# Tuning a nanobody against a DUF4238 protein

Our starting design is a 114-residue nanobody set against a DUF4238 domain-containing protein from Bradyrhizobium niftali. Every structure and binding change here comes from a computational model, not from an experiment.

Target sequence: MWLDNVGSATWLAKMLMEMRWAILISEEPVFITTDNPVITVHPSLEFKGIKNPETSLMFPISPTRLLHIDNRMTEPDGQYYPLKTNPGAMNGLLWRYAINAMYSSRHPDYVCDEICADADAQGFTSTGAEGGTRQVKEL

Starting nanobody: DVQLQESGGGLVQAGGSLRLSCAASGSISSFFYVGWWRQAPGKEREFVARINFVGLTDLADSVKGRFTISIDSAENTLALQMNRLKPEDTAVYYCFAQDRREYWGQGTQVTVSS

This is the structural model for those sequences.
Amino acid sequence: MWLDNVGSATWLAKMLMEMRWAILISEEPVFITTDNPVITVHPSLEFKGIKNPETSLMFPISPTRLLHIDNRMTEPDGQYYPLKTNPGAMNGLLWRYAINAMYSSRHPDYVCDEICADADAQGFTSTGAEGGTRQVKEL
Amino acid sequence: DVQLQESGGGLVQAGGSLRLSCAASGSISSFFYVGWWRQAPGKEREFVARINFVGLTDLADSVKGRFTISIDSAENTLALQMNRLKPEDTAVYYCFAQDRREYWGQGTQVTVSS
């Protein structure tokens, strides 16, 4: 956590409670997690602040559910949405920010294949497949 | 070198429907955002709808409940289903995709007659 004190935790919780929450659902256990599972994403691929209109937070809750928090205040809060896209871009970003370990309920080769296939599509996913020396653990 | 090609525009009576499509030279689902903007004569380009890379959608208030945005992964296309069209929906509709750069299609004309 880039905020290291009790006041920082309270302030962050308040900010998150004021944001829009969406839950992504997959029928297949496609979401990975890591030892640093709460990440922020922005189109610039840099952190631009929690309240920036384009900043989202992602938190894999289980292999089939991922929490997406954003600043889209005109969209319904607390809704469930089926995952309609390839998980490679998302899993690549989650893995990019891992410190020492990635966890997957599917064989890691499938996760890597999805990330590599998505990287051919360009954009932000070019930064997601860098963790060659980190531990990979199948759950 | 992303290329975006719109189709499906045309003339429709008020209350009618149109479906726009956008084909991309790369994987449409891998961009941070893919979406639609529109520009009426003499006005600034305005946001219509977009999908982010995890599939969550944003729609402009003026089109909520009438327009639906979707990705067809099998055909690698972005679609905009436009229902209950109004004359004020008349515009050139542009497909856009965004990663670190923004990419725009050539636009397709939608005309809604009274």

Residues are numbered sequentially along each chain, not by an antibody scheme.

The binder's CDR2 loop lays Phe53, Val54 and Leu56 across a largely hydrophobic surface that includes the target's Leu24, Met58, Tyr81 and Met90. Binder Arg50, Asp58 and Lys64 form salt bridges with target Glu54, Arg72 and Glu75, respectively. CDR1 rests against the target loop around Pro43, while CDR3 touches target Leu45 and Gly123.

Each mutant is made from the best design so far, called the template, and compared with it.

## Asp99Asn

Will Asp99Asn let the binder engage the target more strongly?

Prediction: No, about as strongly.

In CDR3, Asp99 rests on target Gly123 and hydrogen-bonds to its backbone. Neutral asparagine lies against target Gln122 and Phe124 instead. Binder Phe31 also gains contact with that glutamine, while binder Tyr33 loses its hydrogen bond to target Arg72. These changes appear to cancel, and the template keeps Asp99.

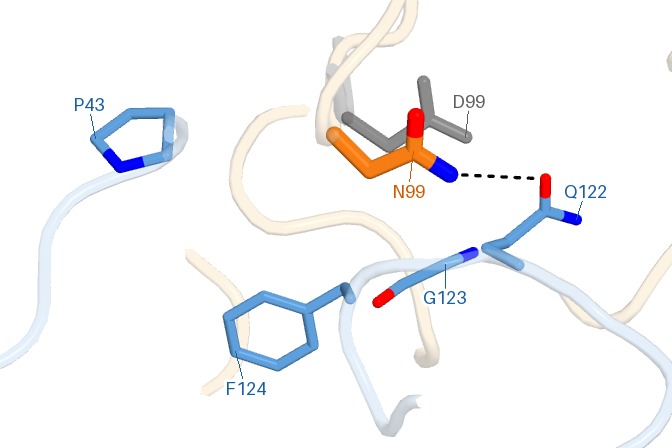
Asp99Asn, with the old side chain in gray, the new one in orange, and target Pro43, Gln122, Gly123 and Phe124 in blue. These views use one predicted model apiece and draw its polar contacts as dashes; the description keeps to bonds found in a majority of the models.

## Phe32Tyr

What is the binding consequence of Phe32Tyr?

Prediction: None.

Phe32 in CDR1 sits against target Val41, His42, Pro43 and Phe124. Tyrosine keeps all but the Phe124 contact and adds hydrogen bonds to target Ser56 and the backbone of target Glu54. The site seems to accommodate a hydroxyl without profiting from it, so Phe32 stays.

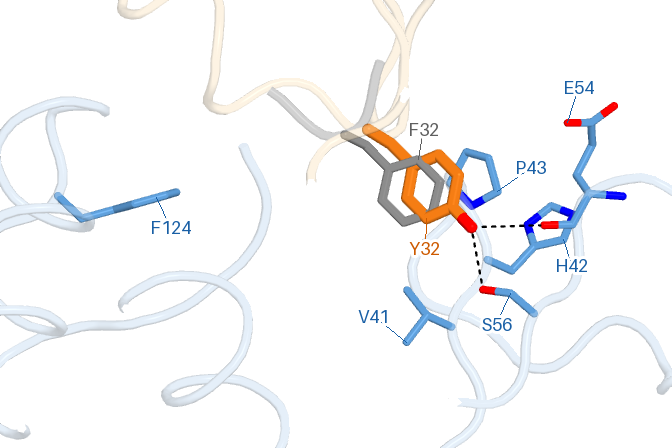
Phe32Tyr among target Val41, His42, Pro43, Glu54, Ser56 and Phe124.

## Arg50Trp

Is the interaction with the target likely to be reinforced by Arg50Trp?

Prediction: No, it is likely to be badly undermined.

Arg50 in CDR2 forms a salt bridge with target Glu54, although it also lies near the like charge of target Arg72. Tryptophan removes the charge and brings a bulky, rigid ring. The mutant cannot be placed reliably on the target, so its contacts are unknown, but such a ring plausibly fits poorly among these charged groups.

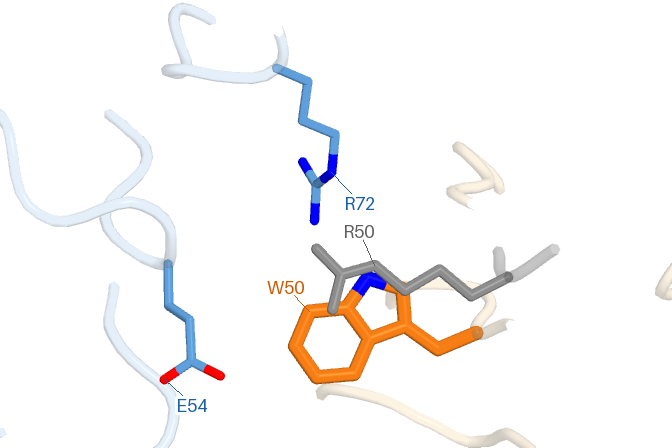
Arg50Trp beside target Glu54 and Arg72.

## Phe32Leu

Does Phe32Leu raise binding?

Prediction: It doesn't; it lowers it sharply.

Leucine is still hydrophobic, but it lacks the broad, flat face that Phe32 presents to target His42, Pro43 and their neighbors. No dependable bound structure emerges. Since tyrosine is tolerated here, the position probably needs the size and shape of an aromatic ring.

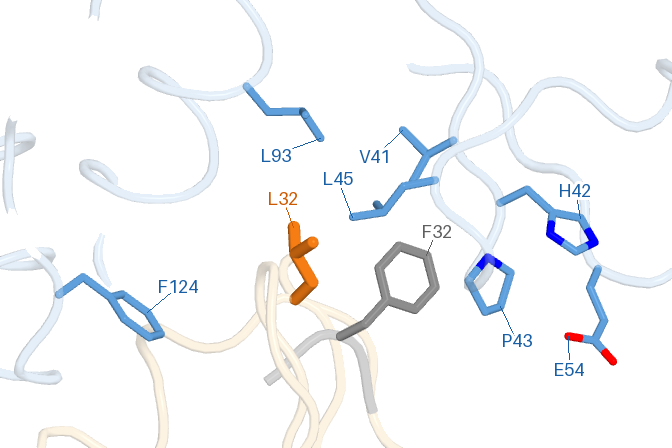
Phe32Leu with nearby target residues, including Val41, His42, Pro43 and Phe124.

## Leu56Glu

True or false: relative to the template, Leu56Glu would favor binding?

Prediction: False; it would strongly disfavor binding.

Leu56 in CDR2 nestles among target Ala22, Leu24, His68 and Tyr81. Glutamate would bring a charge to this mostly nonpolar patch, where shedding its surrounding water is costly. That is a likely reason for the loss, though the mutant's position on the target is too uncertain to confirm it.

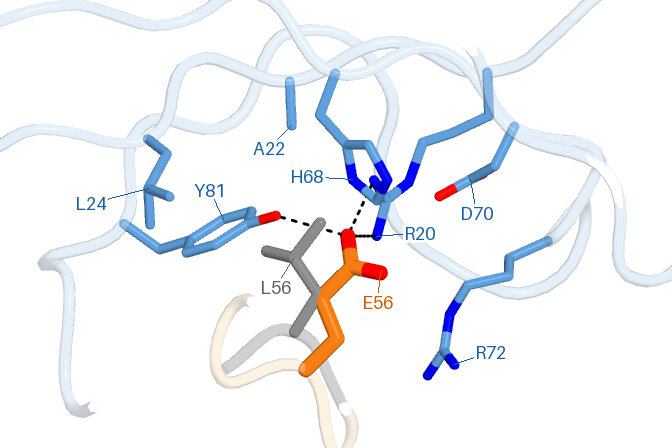
Leu56Glu with surrounding target residues, including Ala22, Leu24, His68 and Tyr81.

## Phe32Asn, Leu56Val and Asp58Arg

Is the mutant combining Phe32Asn, Leu56Val and Asp58Arg an improvement over the template?

Prediction: No, it's a long step backward.

The binder loses its aromatic ring at 32 and shortens its hydrophobic side chain at 56. It also reverses the charge at 58, where aspartate pairs with target Arg72. Any of these could hurt, and with simultaneous mutations and no trustworthy model of the complex, the blame cannot be divided.

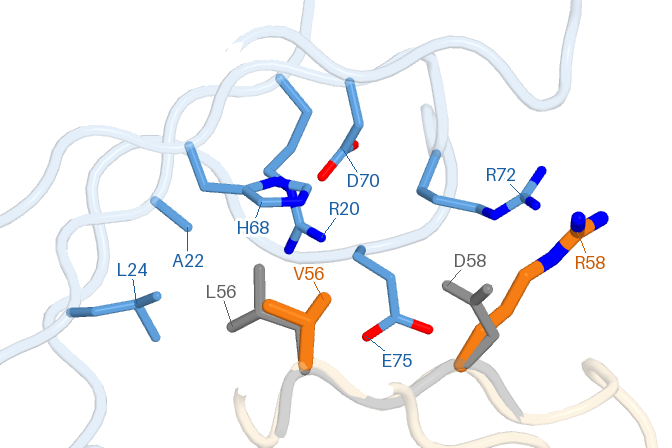
Leu56Val and Asp58Arg, laid onto the earlier design's pose, near target Ala22, Leu24, His68, Arg72 and Glu75.

## Phe53Ser

Will Phe53Ser let the binder engage the target more strongly?

Prediction: No, far less strongly.

Phe53 in CDR2 fits against target Val41, Met58 and Phe124, along with the helix carrying Ala89, Met90 and Leu93. Its backbone hydrogen-bonds to target Thr85. Serine could in principle keep that bond, but it is probably too small and polar to replace the ring. The mutant finds no convincing binding position.

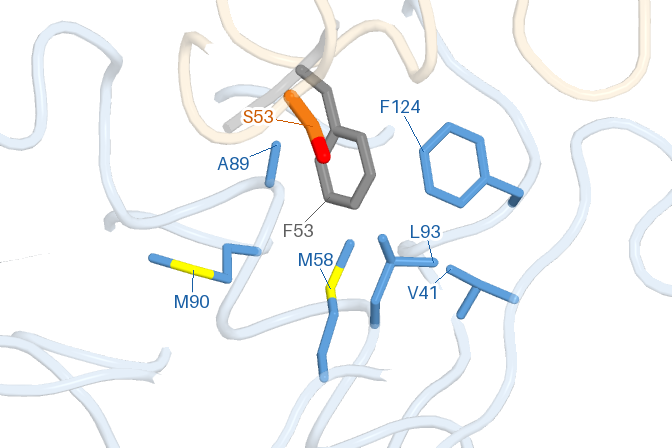
Phe53Ser amid target Val41, Met58, Ala89, Met90, Leu93 and Phe124.

## Leu56Tyr

What verdict describes the effect of Leu56Tyr on binding?

Prediction: Decline. The computed drop is large.

Tyrosine puts a long, rigid side chain where leucine meets target Ala22, Leu24, His68 and Tyr81. How this mutant would sit is unresolved, but crowding is a reasonable guess. Together with the glutamate result, it suggests a site suited to a medium-sized, nonpolar residue. The starting design remains the template.

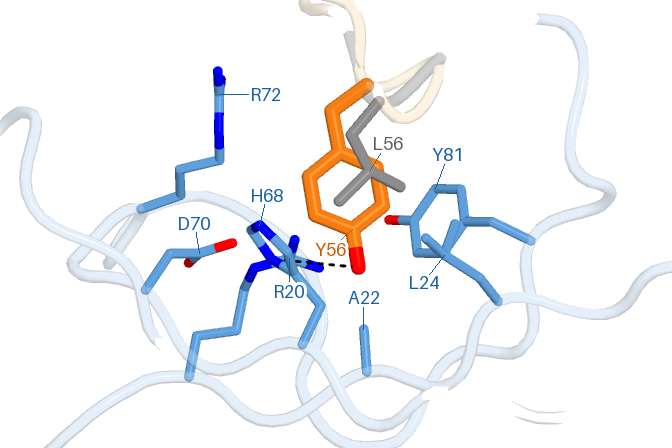
Leu56Tyr near target Ala22, Leu24, His68, Asp70 and Tyr81.

## Asp58Glu

Is Asp58Glu likely to reinforce the interaction?

Prediction: Yes, it is likely to be greatly reinforced.

Asp58 in CDR2 forms a salt bridge with target Arg72 but sits close to the negative charge of target Glu75. Glutamate, longer by one methylene group, keeps the bridge and rests against Glu75 without the close approach of like charges. The extra reach seems to preserve the attraction while easing the repulsion. Asp58Glu joins the template.

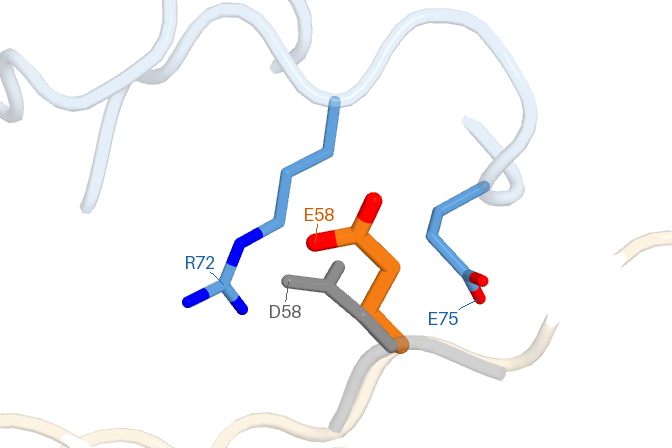
Asp58Glu alongside target Arg72 and Glu75.

## Asp99Phe

Does Asp99Phe raise binding?

Prediction: It doesn't; it lowers it.

In this template, Asp99 touches target Phe124. Phenylalanine also reaches target Leu45, and binder Arg100 gains a backbone hydrogen bond with target Pro43. Elsewhere, however, binder Glu58, Leu59 and Lys64 lose contacts with the target loop at Thr74 and Glu75. The larger ring may shift the nanobody, buying local packing at that loop's expense. Asp99 stays.

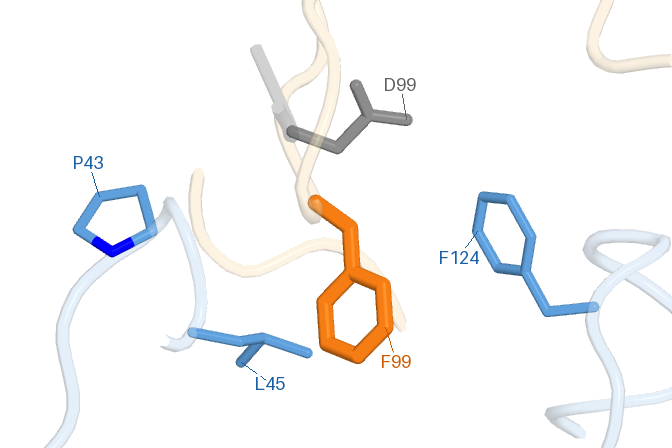
Asp99Phe with target Pro43, Leu45 and Phe124.

## Gly55Ser

True or false: Gly55Ser would favor binding compared with the template?

Prediction: True.

Gly55 in CDR2 only grazes target Thr85. Serine lies against target Leu83 and Lys84, and it hydrogen-bonds to the target backbone at Lys84 and Thr85 and to the Thr85 side chain. Nearby, binder Val54 picks up target Leu66, while binder Leu56 lets go of target Ala22. A small polar side chain apparently makes use of a loop that glycine leaves mostly unengaged. The template now carries Gly55Ser and Asp58Glu.

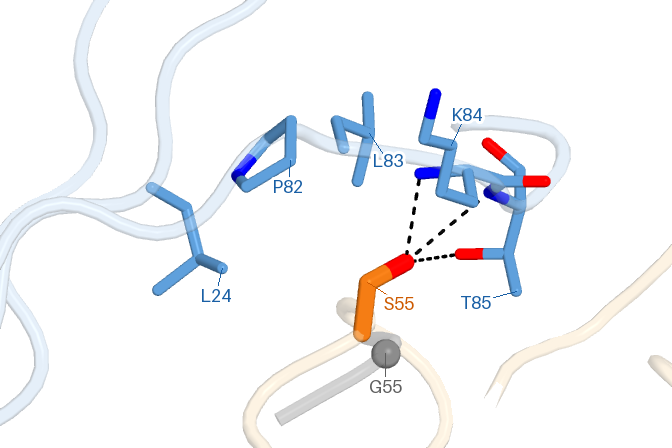
Gly55Ser next to target Leu24, Pro82, Leu83, Lys84 and Thr85.

## Gln98His

Is the Gln98His mutant an improvement over the template?

Prediction: No, it's a big step backward.

Gln98 in CDR3 only brushes target Pro43, and histidine makes fuller contact with it. Binder Leu56 regains target Ala22, but binder Ser30 loses a hydrogen bond to the backbone of target Ala121, and binder Val54 parts from target Leu66. These modest shifts do not explain so large a drop. The template is unchanged.

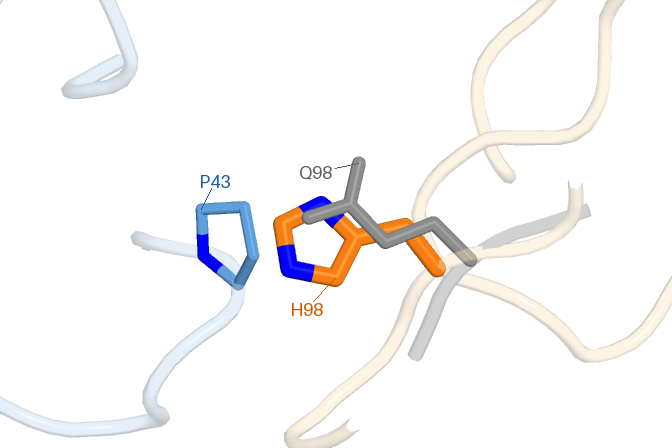
Gln98His beside target Pro43.

## Asp99Asn on the current template

With Ser55 and Glu58 in place, will Asp99Asn let the binder engage more strongly?

Prediction: No, less strongly.

Residue 99 trades target Phe124 for Gln122. Binder Ser30 gains contacts with target Asp118 and Gln122 but gives up hydrogen bonds to the target backbone at Ala121 and Phe124, which may be a poor exchange. A mutation that is neutral in the starting design carries a predicted cost here, and the template stays as it is.

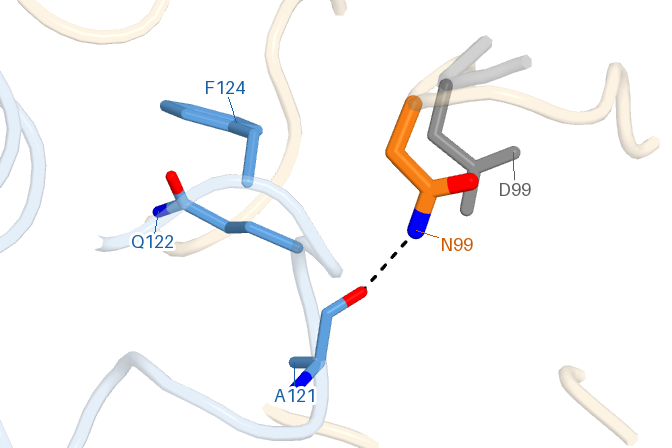
Asp99Asn with target Ala121, Gln122 and Phe124.

## Tyr33Glu, Gln98His and Asp99Asn

What is the binding consequence of combining Tyr33Glu, Gln98His and Asp99Asn?

Prediction: Improvement.

Tyr33 in CDR1 touches target Pro43 and hydrogen-bonds to target Glu54 and Arg72. Glutamate instead forms a salt bridge with that arginine, while sitting near the like charge of Glu54. Binder His98 now lies against target Pro43 and Glu54, hydrogen-bonding to the latter, and binder Asn99 scarcely meets the target.

Binder Arg50 rearranges too, exchanging its salt bridge with target Glu54 for a hydrogen bond to the backbone of target Pro53 and contact with target Arg72.

Gln98His and Asp99Asn each fare worse alone on this same template, so the gain may reflect a reorganized polar network. Tyr33Glu is not tested alone, however, and no single mutation can take the credit. All three enter the template.

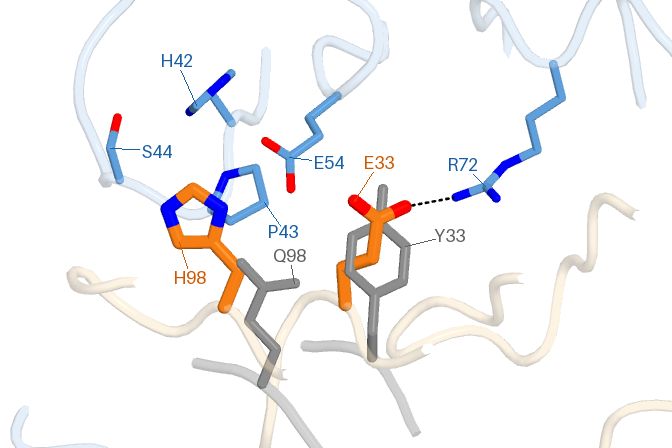
Tyr33Glu and Gln98His near target His42, Pro43, Ser44, Glu54 and Arg72.

## Arg100Val

Is the interaction likely to be reinforced by Arg100Val?

Prediction: No, it is likely to be severely undermined.

Arg100 in CDR3 stretches along target Leu45 and Phe124 and shares a backbone hydrogen bond with target Pro43. Valine loses all of this and just skims the proline. Although binder Phe53 and Ser55 gain contacts, binder Ser30, Arg50 and Asn52 lose others. The short, branched side chain probably cannot match arginine's reach, and Arg100 stays.

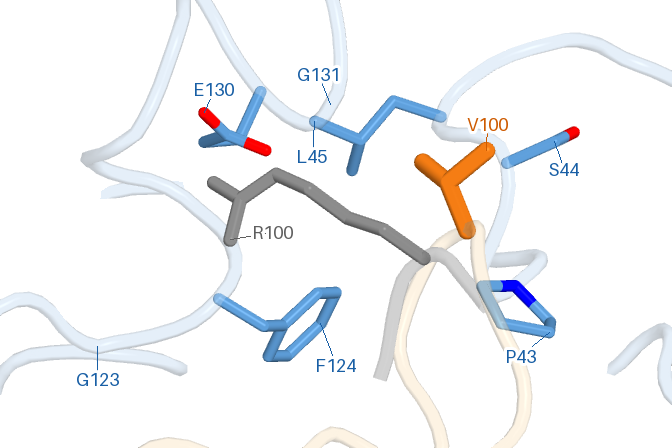
Arg100Val with neighboring target residues, including Pro43, Ser44, Leu45 and Phe124.

## The final design

The best design carries Tyr33Glu, Gly55Ser, Asp58Glu, Gln98His and Asp99Asn. It is predicted to bind far better than the starting nanobody, and its interface is modelled with confidence.

Final sequence: DVQLQESGGGLVQAGGSLRLSCAASGSISSFFEVGWWRQAPGKEREFVARINFVSLTELADSVKGRFTISIDSAENTLALQMNRLKPEDTAVYYCFAHNRREYWGQGTQVTVSS

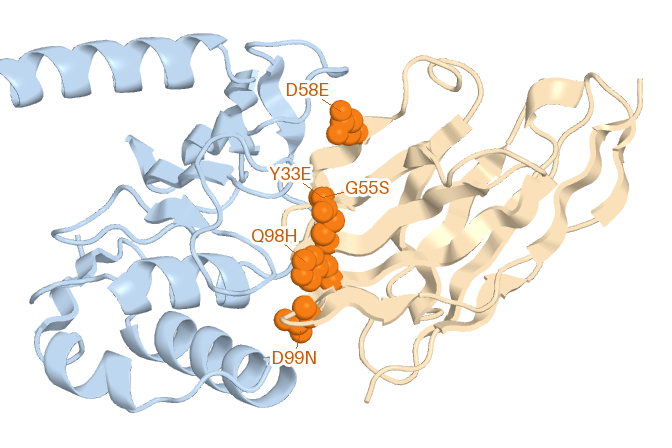
The whole final complex, with the target in pale blue, the binder in pale orange, and side chains that differ from the start as orange spheres.

## What this target wants from a binder

The predictions favor closely fitted hydrophobic side chains. That means an aromatic ring at binder position 32 against the target's Pro43 loop, phenylalanine at 53 against target Met58, Met90 and Leu93, and leucine at 56 against target Leu24, His68 and Tyr81.

Around these, they favor polar side chains of suitable length. Glutamate beats aspartate at binder position 58, facing the target loop from Arg72 to Glu75. Serine beats glycine at 55, although its contacts vary between models. Arginine is worth keeping at binder positions 50 and 100. Binder Glu33, His98 and Asn99 are best adopted as a set, with the first two facing target Arg72 and Glu54.

The predictions argue against removing the ring at 32 or 53, placing glutamate or tyrosine at 56, introducing a bulky aromatic at 50 or 99, shortening 100 to valine, or adding His98 or Asn99 alone.